The starting design was a nanobody set against an IclR helix-turn-helix domain protein. Residues are numbered sequentially along each chain, with no antibody numbering scheme.

Target: MDDEIDPALIAILAQLWRAAQETPGRAWSLAKLSKQSGVPMSSLRRHLTALSDAALLDPANSGNADESRENAANTPTAALSEAGRELCAQLFAQAPPEIDQS

Starting design: QVQLVESGGSLVQPGGSLRLSCAASGRTAPILAMGWFRQAPGKEREFVAAISFLQGSTNYADSAKGRFTLSRDNTKNTVYLQMNSLKPDDTAVYYCAAQTRLGSTRRESAYDYWGQGTQVTVSS

Predicted structure:
Amino acid sequence: MDDEIDPALIAILAQLWRAAQETPGRAWSLAKLSKQSGVPMSSLRRHLTALSDAALLDPANSGNADESRENAANTPTAALSEAGRELCAQLFAQAPPEIDQS
Amino acid sequence: QVQLVESGGSLVQPGGSLRLSCAASGRTAPILAMGWFRQAPGKEREFVAAISFLQGSTNYADSAKGRFTLSRDNTKNTVYLQMNSLKPDDTAVYYCAAQTRLGSTRRESAYDYWGQGTQVTVSS
């Protein structure tokens, strides 16, 4: 394990960041995040747990449907917290992934 | 704002052991990694060890591998550096640092917050 950041984590953060910019206030489902990031669901859940533990995910949208007792019928979703958005803004400020360029 | 308080620096004989600790406090942004750097007299500050909280990984400088172990308190922003088989070359001020942005854990410039340092002296 060298000093590089896990590519799966970067891919997940990129999609969470994209969701925050394209659909503010609307969290994406874990299925959509998995598909858009290319990260399998099991790996996605592991990374989302780490992001939640670091307070980088919105507590109401932390990817854990088991802890949403009041909304058990809702599809599990994840969204960045304010701190998560600040992190992603710094991380992706230079070259946002896979967007049209001018 | 993050405040870092190091402790545990002392005078030890060659071959001895020390455990340094660094406690992070404050109510600011999440800490993503913590690291230890050291500076010997007349030398540049150099990387010793770091732990990424987000990735759960540790990195060690070549000079520390096999002798030093970095660990974290499960529930606190506190890290420990267990230093074994100490050598006179390990004599330095040891600094704790915290990273609140995602980046290299080995580079001093990637750390936003720094402690005041704790002196480790290994007499020969």
């Amino acid at each position: 394990m060298d000093d590089e950041i896990d590519p799966a984590l970067i891919a997940i953060l990129a999609q969470l960041w994209r969701a925050a910019q394209e659909t503010p206030g609307r969290a994406w489902s874990l299925a959509k995040l998995s598909k858009q990031s290319g990260v399998p669901m099991s790996s996605l859940r592991r990374h989302l747990t780490a992001l939640s533990d670091a307070a980088l995910l919105d507590p109401a949208n932390s990817g854990n449907a088991d802890e949403s007792r009041e909304n058990a019928a809702n599809t599990p979703t994840a969204a960045l917290s304010e701190a998560g958005r600040e992190l992603c803004a710094q991380l992706f400020a230079q070259a946002p992934p896979e967007i049209d360029q001018s | 704002q993050v405040q870092l308080v190091e402790s545990g620096g002392s005078l030890v004989q060659p071959g001895g052991s020390l455990r340094l600790s660094c406690a992070a406090s404050g109510r600011t942004a999440p800490i993503l990694a913590m690291g230890w750097f050291r500076q010997a007299p007349g030398k540049e500050r150099e990387f010793v060890a770091a732990i990424s909280f987000l990735q759960g990984s540790t990195n060690y400088a070549d000079s520390a591998k096999g002798r030093f172990t970095l660990s974290r308190d499960n529930t606190k922003n506190t890290v420990y550096l267990q230093m074994n088989s100490l050598k006179p070359d390990d004599t330095a001020v040891y600094y704790c640092a915290a990273q609140t942005r995602l980046g290299s854990t080995r580079r001093e410039s990637a750390y936003d917050y720094w402690g005041q340092g704790t002196q480790v002296t290994v007499s020969s």

All the structures were computed, and every change in binding reflects how a prediction model judged the interface rather than a measurement.

All three binder loops reached the target. In CDR1, Pro30 lay against target Ala54 and Ala83, and Leu32 against Leu87. In CDR2, Leu54 met target Leu9, Ala50, Leu51 and Leu56, while Gln55 touched Ile5 and Leu9 and hydrogen-bonded to the backbone of Asp6. In CDR3, Arg101 rested on target Gln90, and Leu102 on Ile5 and Leu91. Binder Ser104, Thr105 and Arg106 all hydrogen-bonded to Asp3, in the target's acidic N-terminal segment.

## Candidate 1

With p.Pro30Thr + p.Ser104Asn, the modelled interface deteriorated sharply, and the binder could not be placed reliably. Threonine lacks the rigid ring that had sat on target Ala54 and Ala83, and asparagine changes the reach of the group that had bonded to Asp3. Either mutation could have been responsible.

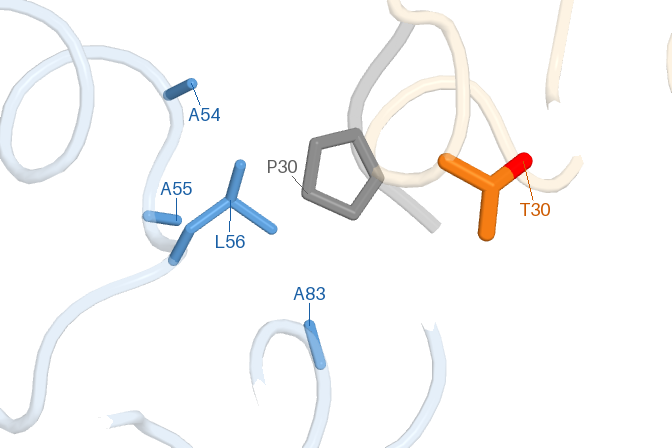
Binder p.Pro30Thr near target Ala54, Leu56 and Ala83, with the old side chain gray, the new one orange and target residues blue. Throughout, dashed lines are the polar contacts of just the one model drawn; some don't hold up in repeat predictions, and the text doesn't count them.

## Candidate 2

The mutation p.Arg106Lys left the modelled interface essentially unchanged, so the starting design stayed the running best. Arginine had lain against target Asp3 and bonded to it through the backbone. Lysine kept the positive charge but found no lasting partner, suggesting that those contacts were dispensable in this setting.

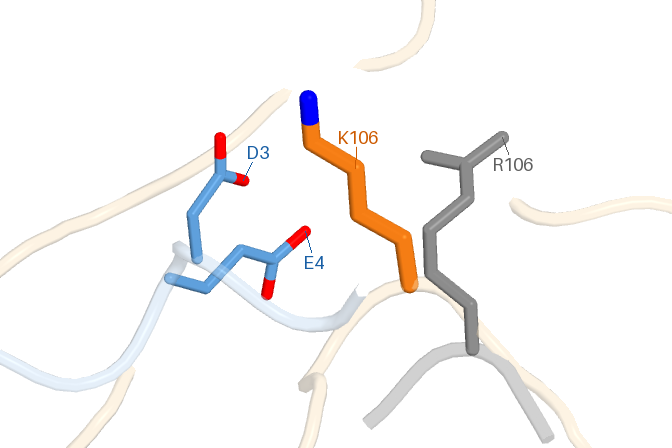
Binder p.Arg106Lys beside target Asp3 and Glu4.

## Candidate 3

After p.Ser57Lys + p.Leu102Ser, the modelled interface deteriorated greatly, leaving no dependable pose. Binder Ser57 had made no stable contact, whereas Leu102 had covered target Ile5 and Leu91. A small polar serine suits that greasy surface poorly and was the likelier cause, though it was not tested alone.

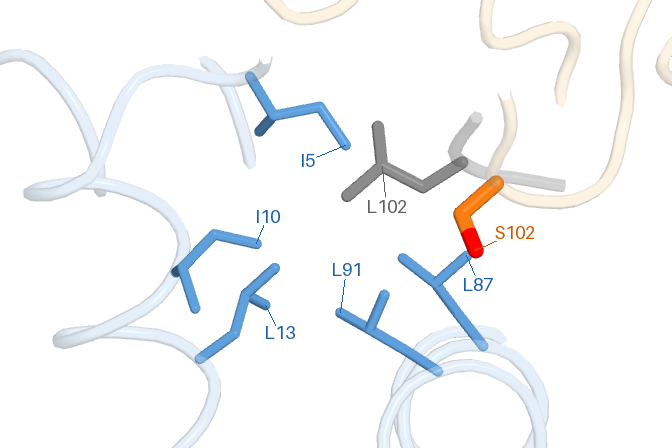
Binder p.Leu102Ser, laid onto the earlier pose, near target Ile5, Leu87 and Leu91.

## Candidate 4

The combination p.Arg101Lys + p.Leu102Ile + p.Ser104Arg improved the modelled interface and became the running best. Ile102 kept target Ile5 and Leu91 and added Leu13 and Leu87, so its different branching may have fitted the hydrophobic patch better. Lys101 still rested on target Gln90. Arg104 exchanged serine's hydrogen bond for packing against Asp3, bringing positive charge to an acidic region. The credit could not be divided among the three.

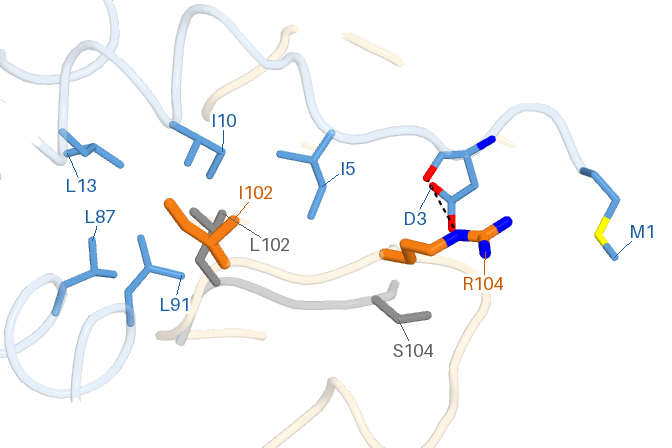
Binder p.Leu102Ile + p.Ser104Arg among target Asp3, Ile5, Leu13, Leu87 and Leu91.

## Candidate 5

Adding p.Ser57Thr + p.Arg106Lys improved the modelled interface, and both were carried forward. Position 57 stayed clear of the target. Lys106 preserved arginine's contacts with target Asp3 and gained a salt bridge to Asp2. Since the same mutation had been neutral in candidate 2, any benefit from it probably depended on the surrounding residues, and Thr57 may have helped indirectly.

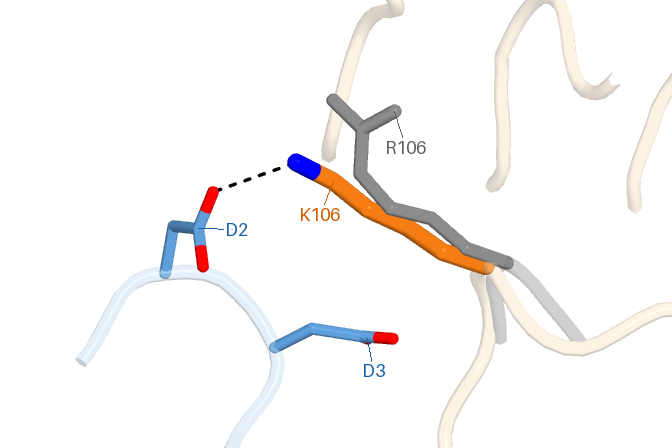
Binder p.Arg106Lys beside target Asp2 and Asp3.

## Candidate 6

Under p.Pro30Ser + p.Leu54Ala + p.Asn59Asp, the modelled interface deteriorated severely, with no trustworthy placement. Binder Pro30 had touched target Ala83, and Leu54 had reached Leu9 and Leu51, a span that alanine is probably too short to cover. Asn59 had grazed target Asp2 and Asp3, which could repel an aspartate. All three mutations were plausible liabilities.

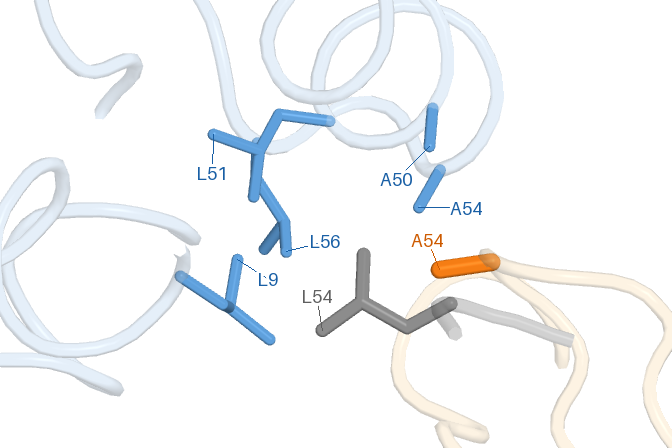
Binder p.Leu54Ala, laid onto the earlier pose, near target Leu9, Leu51 and Leu56.

## Candidate 7

Restoring three starting residues, p.Lys101Arg + p.Arg104Ser + p.Lys106Arg, made the modelled interface deteriorate markedly. The binder no longer settled into a clear pose. Lys101 had only brushed target Gln90, but Arg104 had lain on Asp3 and Lys106 had paired with Asp2. Evidently Ile102 and Thr57 were not enough by themselves to sustain the earlier gains.

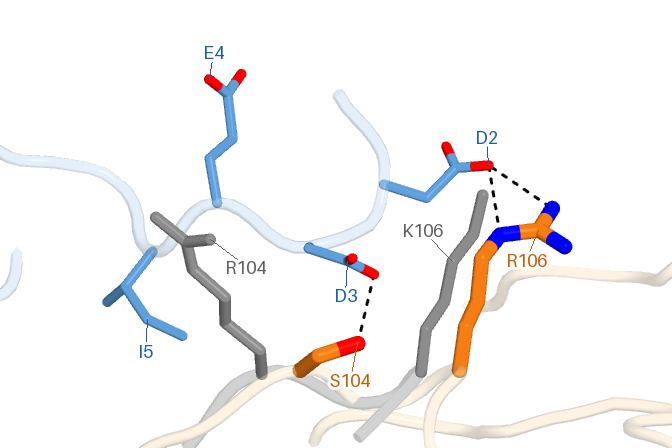
Binder p.Arg104Ser + p.Lys106Arg along target Asp2, Asp3, Glu4 and Ile5.

## Candidate 8

The pair p.Pro30His + p.Gly103Val brought a large deterioration in the modelled interface and an uncertain pose. Histidine put a bigger, polar ring where proline had met target Ala83. Binder Gly103 had skimmed target Ile5, and valine there may have crowded the site or prevented a bend that glycine allowed.

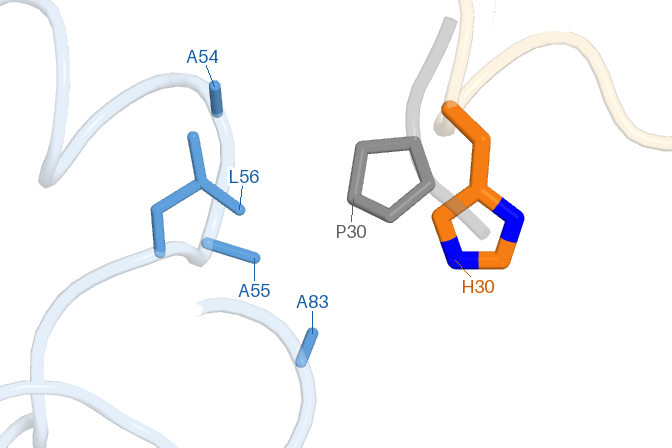
Binder p.Pro30His near target Ala54, Leu56 and Ala83.

## Candidate 9

With p.Pro30Trp + p.Lys101His, the modelled interface deteriorated steeply, and no convincing arrangement emerged. Tryptophan may have been too large for proline's place beside target Ala83. Histidine gave up most of the charge at a position only lightly touching target Gln90. Their effects could not be separated.

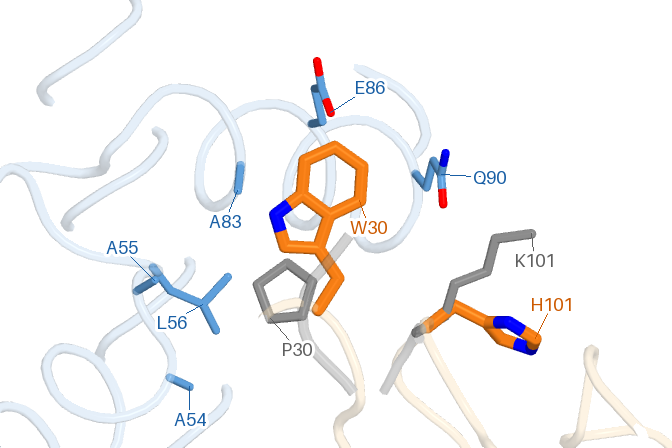
Binder p.Pro30Trp + p.Lys101His, laid onto the earlier pose, near target Ala83, Glu86 and Gln90.

## Candidate 10

The mutations p.Thr28Ser + p.Gln55Gly caused the modelled interface to deteriorate, although a pose survived. Binder position 28 made no regular contact before or after. Glycine lost both of glutamine's interactions, the hydrogen bond to the backbone of target Asp6 and the packing on Leu9, which probably explained the decline.

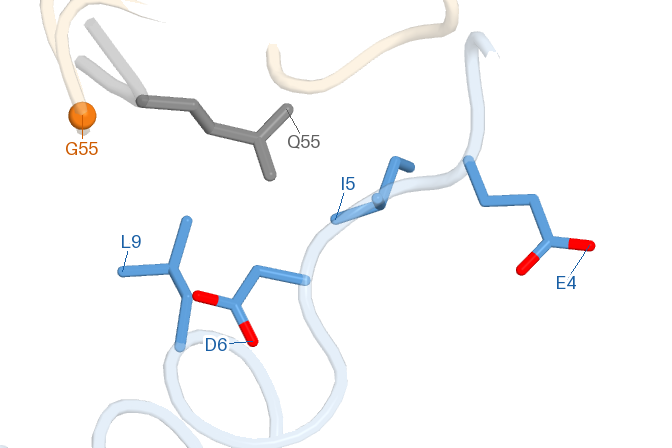
Binder p.Gln55Gly beside target Ile5, Asp6 and Leu9.

## Candidate 11

For p.Gln55Tyr + p.Asn59His + p.Lys106Ser, the modelled interface deteriorated heavily, and the binder's position became unclear. Tyrosine might cover target Leu9 but could hardly copy glutamine's bond to Asp6. Histidine added bulk near target Asp2 and Asp3, and serine could not maintain lysine's salt bridge to Asp2. Any of these may have contributed.

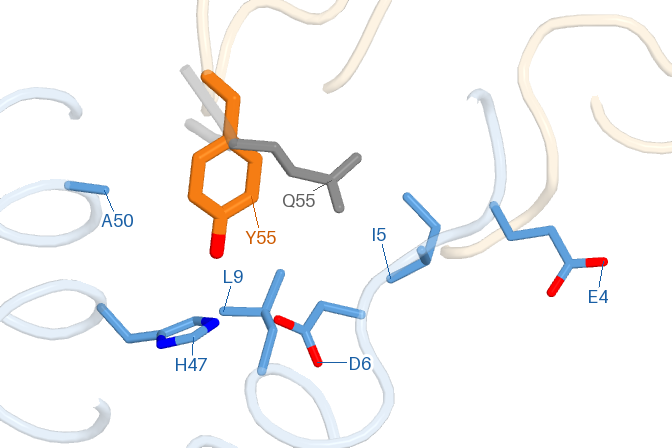
Binder p.Gln55Tyr near target Asp6, Leu9 and His47.

## Candidate 12

Introducing p.Pro30Ile + p.Gln55Arg + p.Asn59Leu made the modelled interface deteriorate badly, with no credible pose. Isoleucine kept a nonpolar group by target Ala83 but lacked proline's constraint on the backbone. Arginine may have overshot glutamine's bond to target Asp6, and leucine offered nothing polar to Asp2 or Asp3.

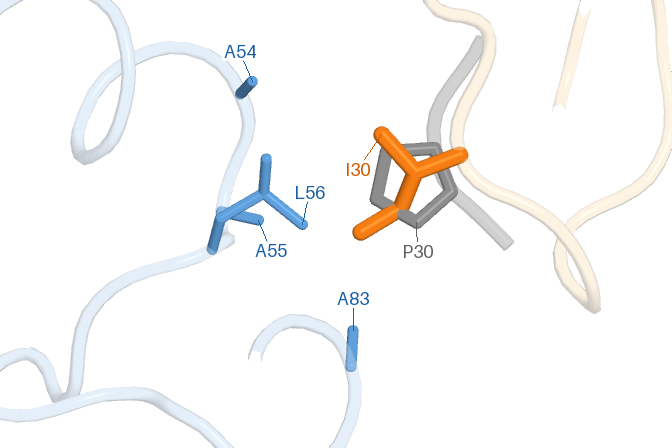
Binder p.Pro30Ile, laid onto the earlier pose, near target Ala54, Leu56 and Ala83.

## Candidate 13

Together, p.Asn59Glu + p.Lys106Ala produced a major deterioration of the modelled interface and left the pose unresolved. Glutamate added a negative charge beside target Asp2 and Asp3, while alanine removed the positive charge that had paired with Asp2. Both shifts probably made this acidic segment a poorer match.

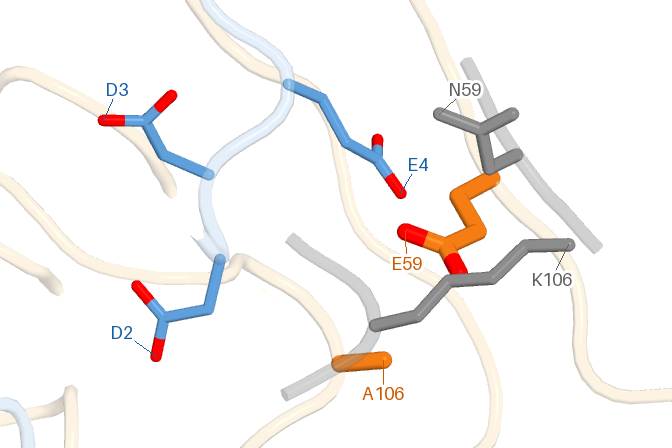
Binder p.Asn59Glu + p.Lys106Ala beside target Asp2, Asp3 and Glu4.

## Candidate 14

On its own, p.Leu32Val improved the modelled interface, giving a new running best. Leucine had pressed on target Leu87, whereas the shorter valine only brushed Leu56 and Leu87. Elsewhere, binder Leu54 gained contact with target Leu56, and Asn59 formed a hydrogen bond to Asp3. Trimming one side chain seems to have let CDR2 settle more closely.

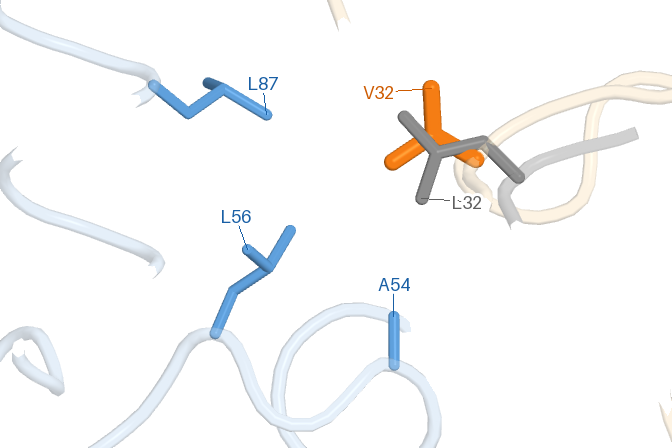
Binder p.Leu32Val near target Ala54, Leu56 and Leu87.

## Candidate 15

Following p.Pro30Ile + p.Arg104Asn, the modelled interface deteriorated drastically, and the binder had no well-defined seat. In the running best, Pro30 lay on target Leu56 and Ala83, and Arg104 on Ile5. Asparagine lacks arginine's long aliphatic stem and its charge, so the loss could have come from either position.

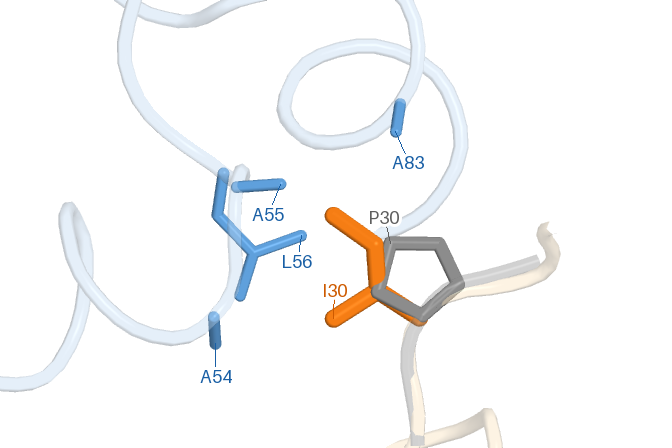
Binder p.Pro30Ile, laid onto the earlier pose, near target Ala55, Leu56 and Ala83.

## Candidate 16

The set p.Gln55Phe + p.Asn59Lys + p.Lys106Ser led to a severe deterioration of the modelled interface, without a reliable pose. Phenylalanine could not replace glutamine's hydrogen bond to target Asp6. Binder Asn59 and Lys106 had both bonded to target Asp3, the latter through its backbone. Moving the positive charge to position 59 did not rescue this combination.

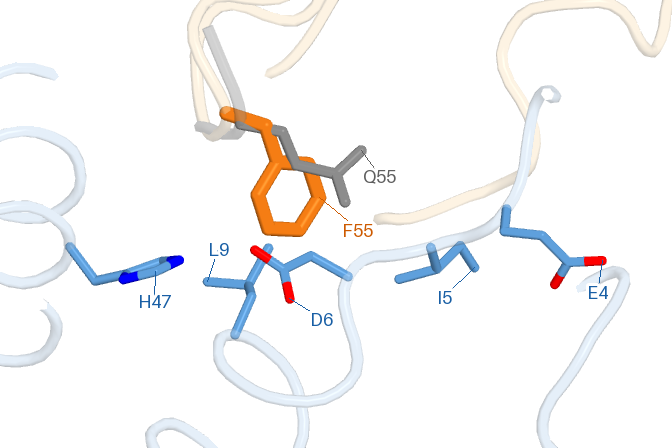
Binder p.Gln55Phe, laid onto the earlier pose, near target Asp6, Leu9 and His47.

## Candidate 17

With p.Ile102Val alone, the modelled interface deteriorated. Valine touched the same target residues as isoleucine, Ile5, Leu87 and Leu91, so the contacts did not explain the difference. Being one carbon smaller, it perhaps filled the space between them less completely.

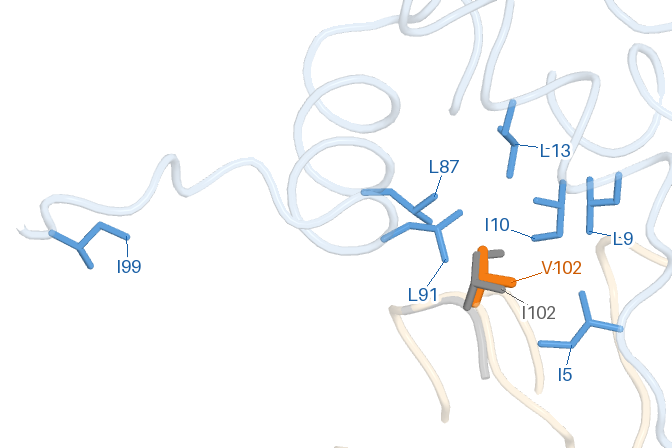
Binder p.Ile102Val among target Ile5, Leu13, Leu87 and Leu91.

## Candidate 18

Combining p.Val32Phe + p.Arg107Asn made the modelled interface deteriorate sharply, and no firm placement remained. Phenylalanine added bulk near target Leu56 and Leu87, where a smaller residue had helped. Neutral asparagine could not sustain the salt bridge from binder Arg107 to target Glu98. Either might have sufficed.

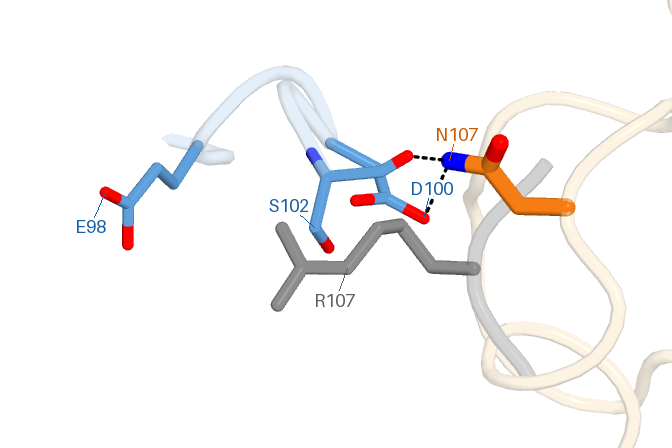
Binder p.Arg107Asn near target Glu98 and Asp100.

## Candidate 19

The single mutation p.Pro30Phe caused a large deterioration in the modelled interface and left the pose in doubt. Here the loss belonged to position 30 alone. Proline had fitted against target Leu56 and Ala83, and its compact shape or its restraint of CDR1 probably mattered, since a hydrophobic ring was not enough.

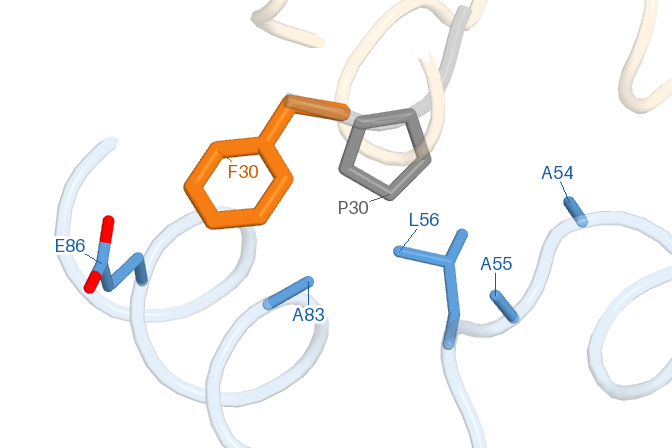
Binder p.Pro30Phe near target Leu56, Ala83 and Glu86.

## The resulting design

Candidate 14 was the best overall, carrying p.Leu32Val + p.Ser57Thr + p.Arg101Lys + p.Leu102Ile + p.Ser104Arg + p.Arg106Lys. Its modelled interface was greatly improved over the start, though predicted with only moderate confidence.

Final design: QVQLVESGGSLVQPGGSLRLSCAASGRTAPIVAMGWFRQAPGKEREFVAAISFLQGTTNYADSAKGRFTLSRDNTKNTVYLQMNSLKPDDTAVYYCAAQTKIGRTKRESAYDYWGQGTQVTVSS

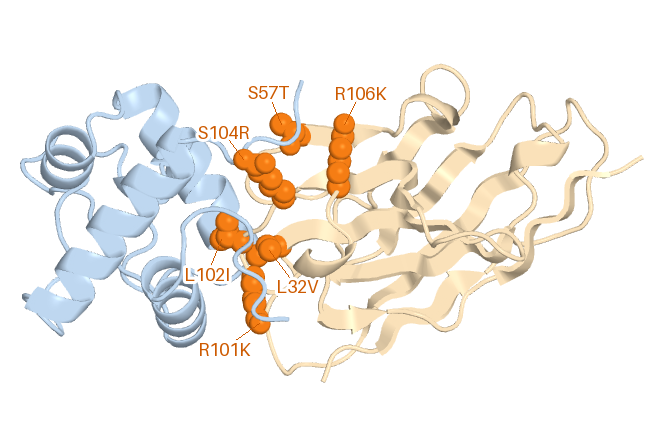
The final complex, with the target pale blue, the binder pale orange and side chains that differ from the start as orange spheres.

The predictions favored well-fitted aliphatic residues on the target's hydrophobic face: binder Ile102 against Ile5, Leu87 and Leu91, Leu54 against Leu9, Leu51 and Leu56, and a compact valine at 32. They also favored Pro30 against target Leu56 and Ala83. Every candidate that replaced it fared far worse, although only phenylalanine was tested alone.

Along the target's acidic N-terminus, they favored hydrogen bonding and positive charge. Binder Gln55 bonded to the backbone of Asp6, while Asn59, Thr105 and the backbone of Lys106 bonded to Asp3, and Arg104 lay on Ile5. The salt bridge to Asp2 did not persist in the final model, but binder Arg107 paired with target Glu98, far along the chain.

The predictions argued against bulk at binder positions 30 and 32, smaller side chains at 54 and 102, loss of the glutamine at 55, acidic residues at 59, and loss of positive charge at 104, 106 or 107. Apart from those at 30 and 102, these cautions rested on combined mutations and were correspondingly less certain.